A binder for this site on an HxlR family transcriptional regulator from Bacillales must cover a largely hydrophobic helical surface while accommodating the polar and charged groups in and around it. Burying nonpolar side chains is generally favorable, but burying a polar group without a partner is costly. The binder here is a nanobody. All structures and binding effects described are computed, and none is measured.

Target sequence: MKLKTSGYSCTSEVTLELISGKWKIPVLSLLASHTRRYNEMQKLIPEITPKVLTIQLRELEASGLIHRKVYAVVPPKVEYMLTELGLQLMPALLQLCDFGTHYLTHIQNQDQQFVQPSKS

Starting nanobody: QVQLQESGGGLVQAGGSLRLSCAASGRISDFGVVGWFRQAPGKEREFVAAIISIGDYTKYVDSVKGRFTISRDNSKNTVYLEMNSLKPEDTAVYYCGASEFLFSLFNPKGPYNYWGQGTQVTVSS

Computed backbone of the complex, before any changes:
């Protein structure tokens, strides 16, 4: 195992880099339950463009969190799945989501007005 | 098309116990999360408990912690809610919900796309 060489003050910075951006957590969330094809993910995240989804999947594969499997058939079949490393990340993400829920509940109880997106 | 069916509701005295079941017509492990919700007359549907498809991670609303236990049996394609020390305020229609997104566990108003028809739980004082 390669030791840290980058000058991180906490290795949580590595984790934040791995999951950065708007779309990596939603994609990982979908792959947590089972293997999926590209079009399945696009349908479940309709706001993501094909170009952006492709970039997210390539970055997650390069980080070793997902695996892309290509079947030698006509037309080609491509599936995505979590690696063992990707599965090991899921409990940490769930704890982050748990805190996010506590935070939203906390600020709603402080009698503050929050701007809600009108997109849903 | 996946369907969810709740069972196990009924009438029980305060302090009693019930076990609710949520059976799926498809594989329940295909969902990122399966949860229980309840709705009392004249009130909004509220989150009760949820369990994710991987590991043993669960979440409960504070009012049921220590009294209710959610569990999953993938071989029977079923999620259970064991309800102990029941109180009259637990009286409601209980719904099973599911989502393809793992993180719906923490947002009960999120994209839960699959719902059962509900089962009545009545706790008499």
């Amino acid at each position: 195992m390669k030791l840290k060489t980058s000058g991180y003050s906490c290795t949580s910075e590595v984790t934040l880099e791995l999951i950065s951006g708007k779309w990596k957590i939603p994609v990982l969330s979908l792959l947590a339950s089972h293997t999926r094809r590209y079009n399945e993910m696009q349908k479940l995240i309709p706001e993501i463009t094909p170009k952006v989804l492709t970039i997210q999947l390539r970055e997650l594969e390069a980080s070793g969190l997902i695996h892309r499997k290509v079947y030698a058939v006509v037309p080609p079949k491509v599936e995505y799945m979590l690696t063992e490393l990707g599965l090991q990340l899921m409990p940490a993400l769930l704890q982050l989501c748990d805190f996010g829920t506590h935070y939203l509940t906390h600020i709603q109880n402080q009698d503050q007005q929050f701007v809600q997106p009108s997109k849903s | 098309q996946v369907q969810l069916q709740e069972s196990g509701g009924g009438l029980v005295q305060a302090g009693g116990s019930l076990r609710l079941s949520c059976a799926a017509s498809g594989r329940i492990s295909d969902f990122g999360v399966v949860g229980w919700f309840r709705q009392a007359p004249g009130k909004e549907r509220e989150f009760v408990a949820a369990i994710i498809s991987i590991g043993d991670y669960t979440k409960y609303v504070d009012s049921v912690k220590g009294r209710f236990t959610i569990s999953r049996d993938n071989s029977k394609n079923t999620v259970y809610l064991e309800m102990n020390s029941l109180k009259p305020e637990d009286t409601a229609v209980y719904y099973c919900g599911a989502s393809e997104f793992l993180f719906s566990l923490f947002n009960p108003k999120g994209p839960y796309n699959y719902w059962g028809q509900g089962t009545q739980v009545t706790v008499s004082s």

Residues are numbered sequentially along each chain, not by an antibody scheme, and every swap is in the binder. At the start, the binder's CDR3 loop supplies most of the interface, with Phe101, Leu102, Phe103 and Phe106 lying against the target's helices.

The first variant changes lysine 59 to proline, phenylalanine 101 to aspartate and phenylalanine 106 to leucine. This form is predicted to grip the target far less tightly than the start, and it has no reliable placement. Lys59 originally forms a salt bridge with target Asp98, while Phe101 fills a patch made of target Pro26, Ser29, Leu30, Leu44 and Ile45. Losing the bridge and bringing a charge to that patch are both plausible costs.

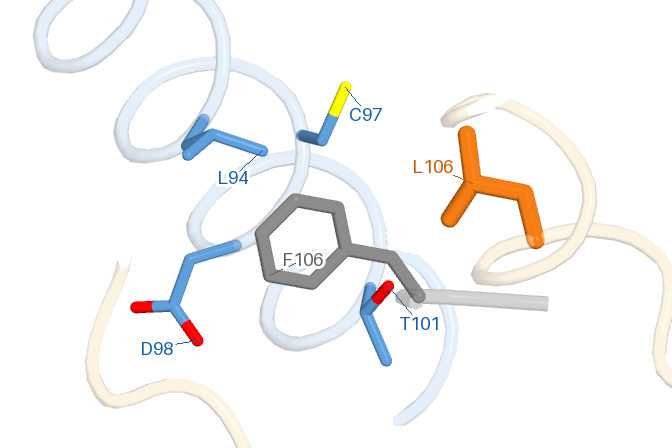
Phenylalanine 106 to leucine beside target Leu94, Cys97, Asp98 and Thr101, with the old side chain gray, the new one orange and target residues blue. The close-ups each come from a single predicted structure, whose polar contacts are dashed; the text counts only contacts that most of the models share.

The next variant changes isoleucine 52 to glutamine, phenylalanine 101 to isoleucine and phenylalanine 106 to alanine. Under these swaps, predicted affinity moves sharply downward, and the complex is too uncertain to interpret. Ile52 and Phe106 both start against target Leu94, so a polar glutamine and a small alanine probably leave it poorly covered. Isoleucine 101 stays hydrophobic but lacks the ring's breadth.

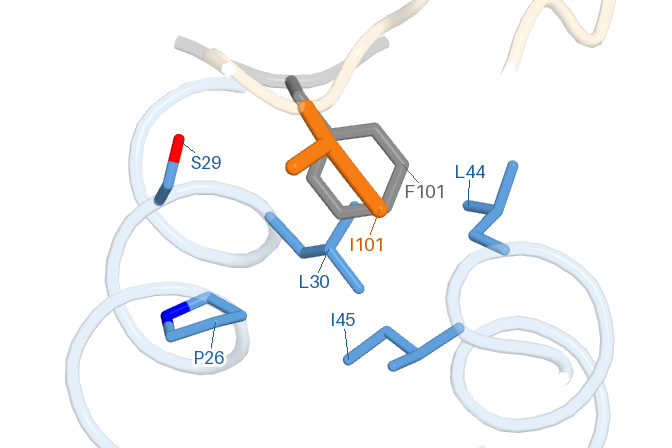
Phenylalanine 101 to isoleucine near target Pro26, Ser29, Leu30, Leu44 and Ile45.

Phenylalanine 103 to leucine is tested alone, and predicted binding improves relative to the start. Leucine keeps the backbone hydrogen bond to target Ser29 and the contacts with Leu94 and Cys97, giving up Ile25 and Leu93 while reaching Met90. Binder Ile54 loses touch with target Ala32. The smaller, more flexible side chain may fit between the helices more easily. This becomes the best design so far.

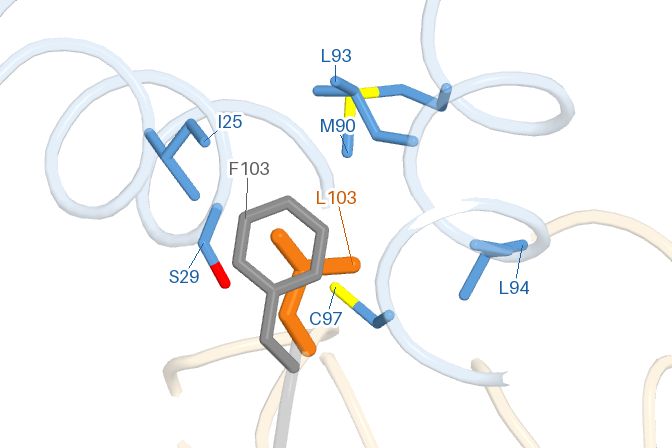
Phenylalanine 103 to leucine among target Ile25, Ser29, Met90, Leu93, Leu94 and Cys97.

When phenylalanine 31 to tyrosine, glutamate 100 to threonine and leucine 103 to tyrosine are modeled together, the complex is strongly destabilized, with no dependable binding geometry. Phe31 only grazes target Ser33 beforehand, whereas Glu100 makes a backbone hydrogen bond to it and rests on target Leu44. Threonine removes a negative charge near target Arg36, and tyrosine 103 brings bulk and a hydroxyl to a mostly nonpolar pocket. Either could contribute.

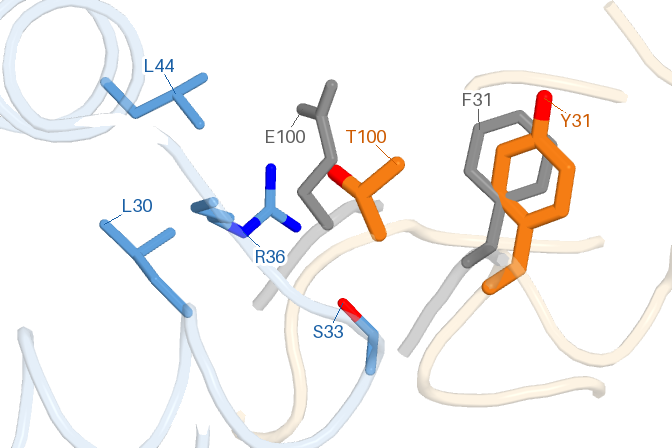
Glutamate 100 to threonine and phenylalanine 31 to tyrosine, with target Leu30, Ser33, Arg36 and Leu44.

With glutamate 100 to glutamine, phenylalanine 101 to tyrosine and leucine 103 to lysine in place, predicted binding falls steeply. No trustworthy arrangement emerges. The first two swaps roughly preserve shape but remove a charge and add a hydroxyl, respectively. Lysine would put a charge where leucine meets target Met90, Leu94 and Cys97, a likely penalty that this combination cannot isolate.

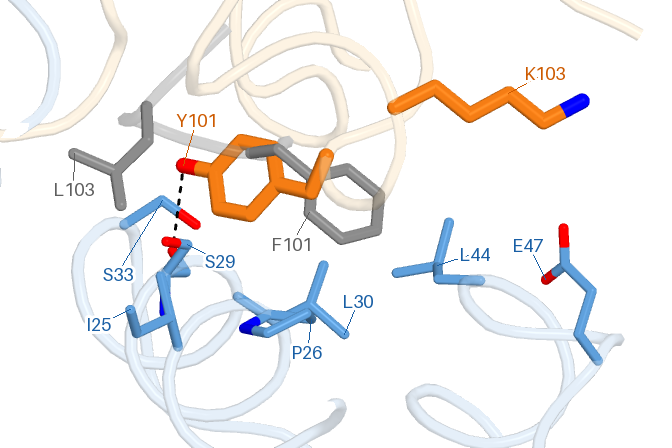
Phenylalanine 101 to tyrosine and leucine 103 to lysine, with target residues including Ile25, Pro26, Ser29, Leu30 and Leu44.

Predicted affinity after leucine 102 to asparagine, leucine 103 to asparagine and phenylalanine 106 to leucine stands far below that of the best design so far. The binder's position is again unresolved. The two leucines hydrogen-bond to target Ser29 through the backbone and cover nonpolar surface, Leu102 at target Ala32. Asparagines are similar in size, but their amides probably pay for leaving water.

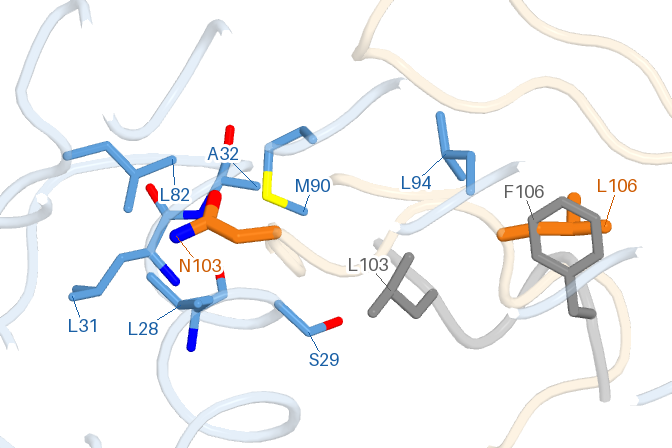
Leucine 103 to asparagine and phenylalanine 106 to leucine, overlaid on the earlier design's pose, with target residues including Ser29, Ala32, Met90 and Leu94.

Another variant combines tyrosine 57 to arginine, glutamate 100 to aspartate and leucine 105 to phenylalanine. This form is predicted to grip the target more tightly. In CDR2, Arg57 trades tyrosine's contact with target Leu94 for a salt bridge to Asp98, which binder Lys59 releases. Asp100 gains a salt bridge and a backbone hydrogen bond to target Arg36, although it also lies near the like-charged Glu40. Phe105 makes no lasting contact. Binder Asp30 engages target Ser33 and His34 more fully, while Leu103 leaves target Met90 and Leu94. Better charge pairing may explain the gain, and all three swaps are carried forward.

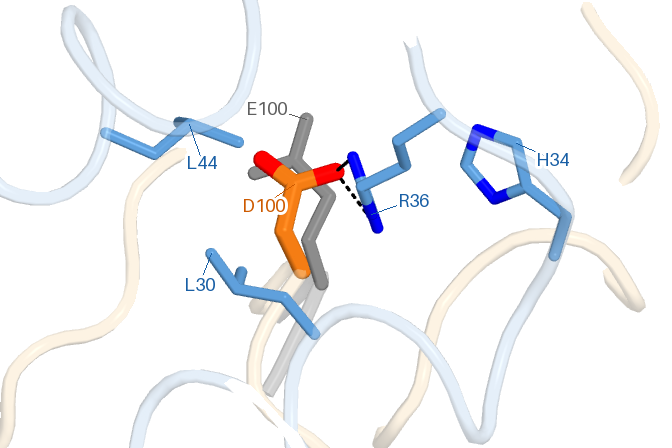
Glutamate 100 to aspartate near target Leu30, His34, Arg36 and Leu44.

Under aspartate 30 to lysine, leucine 102 to methionine and phenylalanine 106 to isoleucine, predicted affinity moves downward. Lys30 retains the backbone hydrogen bonds to target Ser33 and His34, Met102 additionally reaches target Met90 and Leu94, and Ile106 touches the same residues as the ring. Binder Lys59 regains its bridge to target Asp98, but Asp100 loses its hydrogen bond to target Ser33. These contacts do not clearly explain the decline.

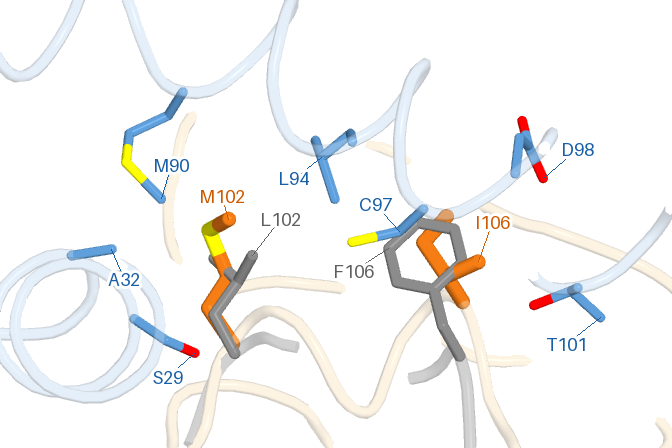
Leucine 102 to methionine and phenylalanine 106 to isoleucine, with target Ser29, Ala32, Met90, Leu94, Cys97, Asp98 and Thr101.

For leucine 103 to isoleucine alone, modeled binding deteriorates relative to the best design so far. The side chain exchanges target Leu93 and Cys97 for Ile25. Binder Leu102 loses its contact with target Ala32 and its backbone-to-backbone bond with Ser29, and Asp100 loses its bond to target Ser33. Because the two side chains are isomers, shape is the likely cause: branching next to the backbone may disturb the loop.

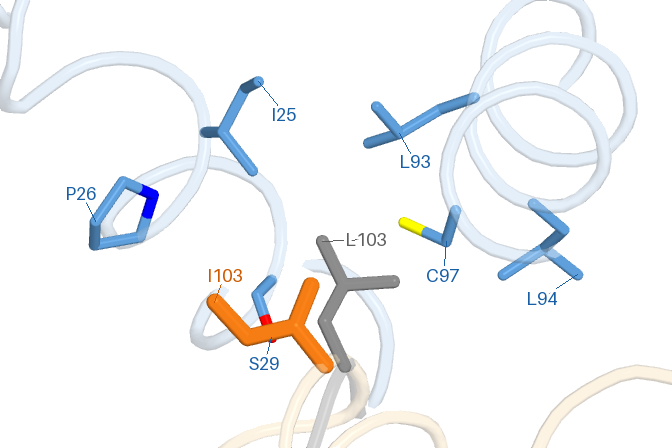
Leucine 103 to isoleucine among target Ile25, Pro26, Ser29, Leu93, Leu94 and Cys97.

When arginine 57 to tyrosine, aspartate 100 to isoleucine and leucine 103 to serine are modeled, the complex is greatly destabilized and has no credible docked structure. The swaps remove the charges that pair with target Asp98 and Arg36, and serine is probably too small and polar for leucine's pocket. Tyrosine 57 is tolerated in earlier designs, so it is unlikely to be the sole cause.

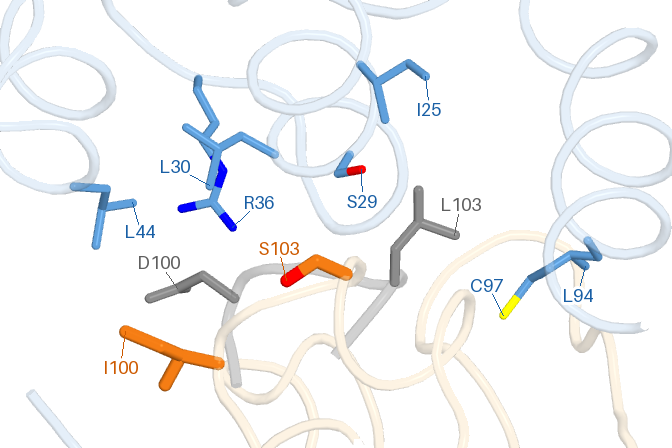
Aspartate 100 to isoleucine and leucine 103 to serine, with target Ile25, Ser29, Leu30, Arg36, Leu44, Leu94 and Cys97.

With phenylalanine 31 to leucine, isoleucine 54 to leucine and proline 111 to glycine in place, predicted binding rises. Position 31 still only brushes target Ser33, and position 111 has no stable contact before or after. Leu54 keeps target Met90 but lets go of Ala32, and binder Asp100 no longer rests against target Arg36, though their salt bridge remains. The contacts do not account for the gain, which might reflect altered loop flexibility. This is now the best design so far.

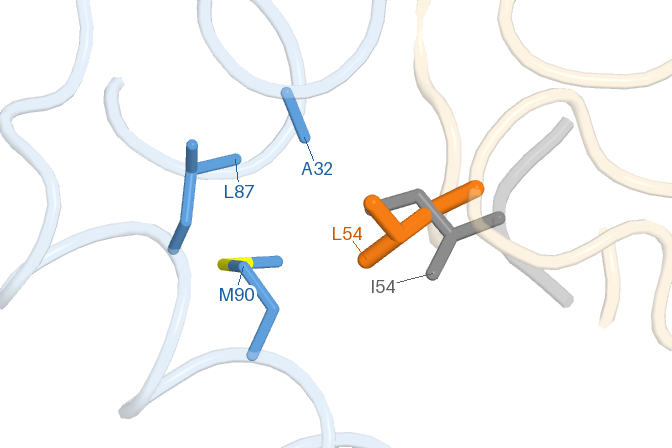
Isoleucine 54 to leucine near target Ala32, Leu87 and Met90.

Predicted affinity after phenylalanine 106 to leucine alone stands below that of the best design so far. Leucine still meets target Leu94, Cys97 and Asp98, and adds a backbone hydrogen bond to Thr101. Binder Leu102 and Leu103 gain nonpolar contacts, but Arg57 gives up its bridge to target Asp98 and leans on Leu94. The broad ring may both cover this helix better and help maintain the neighboring charge pair.

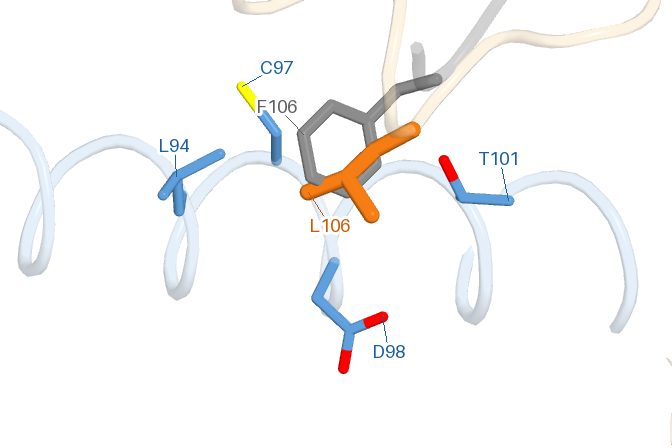
Phenylalanine 106 to leucine against target Leu94, Cys97, Asp98 and Thr101.

A further variant changes leucine 31 to serine, isoleucine 52 to tyrosine and phenylalanine 106 to methionine. This form is predicted to grip the target much less tightly. The binder shifts, and Met106 touches target Thr101 instead of Leu94, Cys97 and Asp98. Ser31 remains marginal, and Tyr52 still meets target Leu94. Binder Lys59 replaces Arg57 at target Asp98, and Asp30 loses its bond to target Ser33. The larger residue at 52 or the missing ring at 106 could drive the displacement.

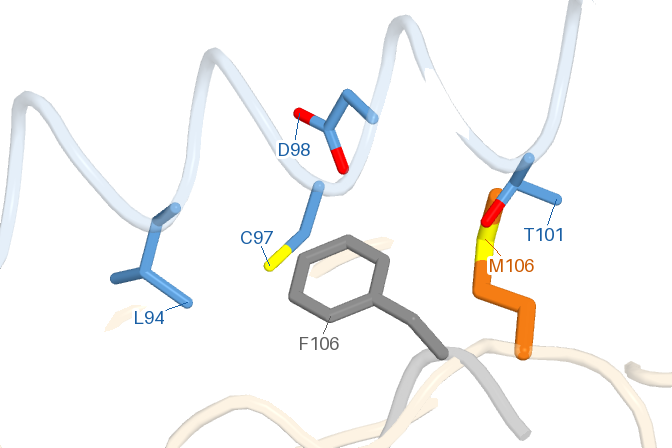
Phenylalanine 106 to methionine near target Leu94, Cys97, Asp98 and Thr101.

Under aspartate 100 to glutamate, serine 104 to alanine and asparagine 113 to glycine, predicted affinity moves downward. Glu100 keeps the bridge to target Arg36 and rests against it, but brings its charge close to target Glu40. That repulsion is an uncertain explanation, since Asp100 shows it in an earlier improved variant. Positions 104 and 113 make no persistent target contact, though they could affect loop shape.

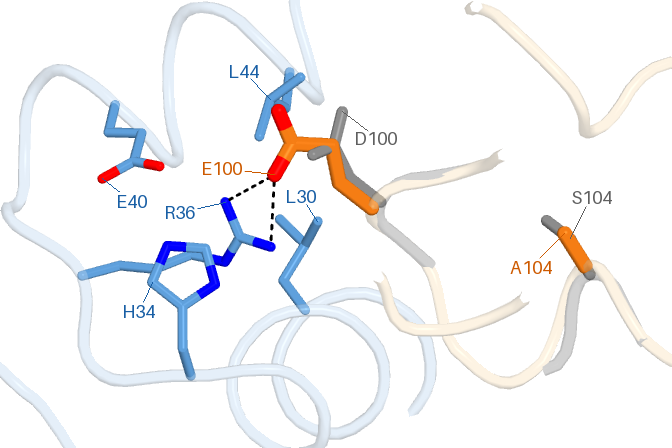
Aspartate 100 to glutamate and serine 104 to alanine, with target Leu30, His34, Arg36, Glu40 and Leu44.

For phenylalanine 101 to valine, leucine 102 to tyrosine and leucine 103 to arginine, modeled binding deteriorates severely, leaving no reliable placement. The original residues surround target Ser29. Valine probably underfills the patch at target Leu30, Leu44 and Ile45, tyrosine may crowd Ala32, and arginine brings a charge to the pocket by Cys97.

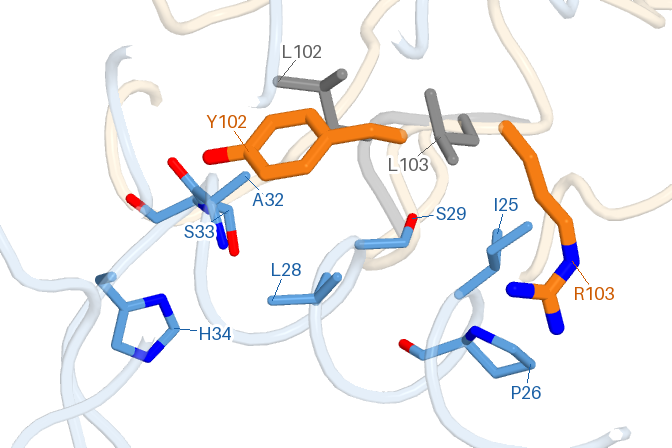
Leucine 102 to tyrosine and leucine 103 to arginine, overlaid on the earlier design's pose, with target residues including Ile25, Pro26, Ser29, Ala32 and Ser33.

The best design overall carries Leu31, Leu54, Arg57, Asp100, Leu103, Phe105 and Gly111. It is predicted to bind far better than the start, with a confidently modeled interface.

Final nanobody: QVQLQESGGGLVQAGGSLRLSCAASGRISDLGVVGWFRQAPGKEREFVAAIISLGDRTKYVDSVKGRFTISRDNSKNTVYLEMNSLKPEDTAVYYCGASDFLLSFFNPKGGYNYWGQGTQVTVSS

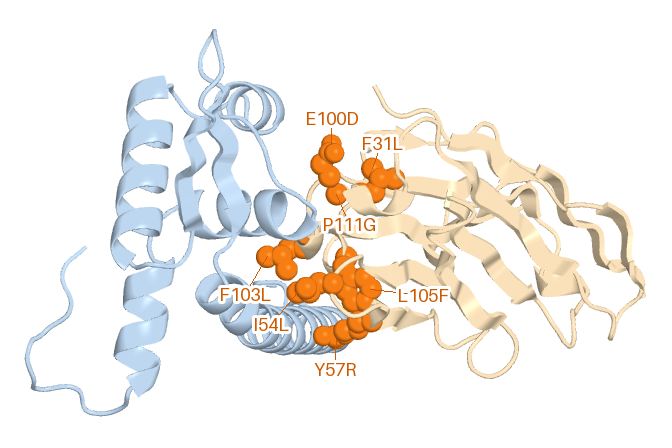
The whole final complex, with the target pale blue, the binder pale orange and side chains that differ from the start as orange spheres.

The predictions favor a hydrophobic CDR3 core, held to target Ser29 by backbone hydrogen bonds from binder positions 102 and 103. Single swaps give the firmest guidance: leucine is preferred at 103 over phenylalanine or isoleucine, and phenylalanine at 106 over leucine. Phe101 over target Leu30, Leu44 and Ile45, and Leu102 against target Ala32, appear worth keeping, although they are only ever replaced alongside other residues. In CDR2, aliphatic side chains at 52 and 54 cover target Leu94 and Met90.

Around this core, the predictions favor complementary charges, with binder Arg57 facing target Asp98 and binder Asp100 facing target Arg36, while the backbone of binder Asp30 bonds to target Ser33 and His34. They argue against polar or charged side chains at 101 to 103, smaller residues at 101 or 106, and loss of the acid at 100, though most of that evidence comes from combined swaps. Added contacts alone do not assure better predicted binding.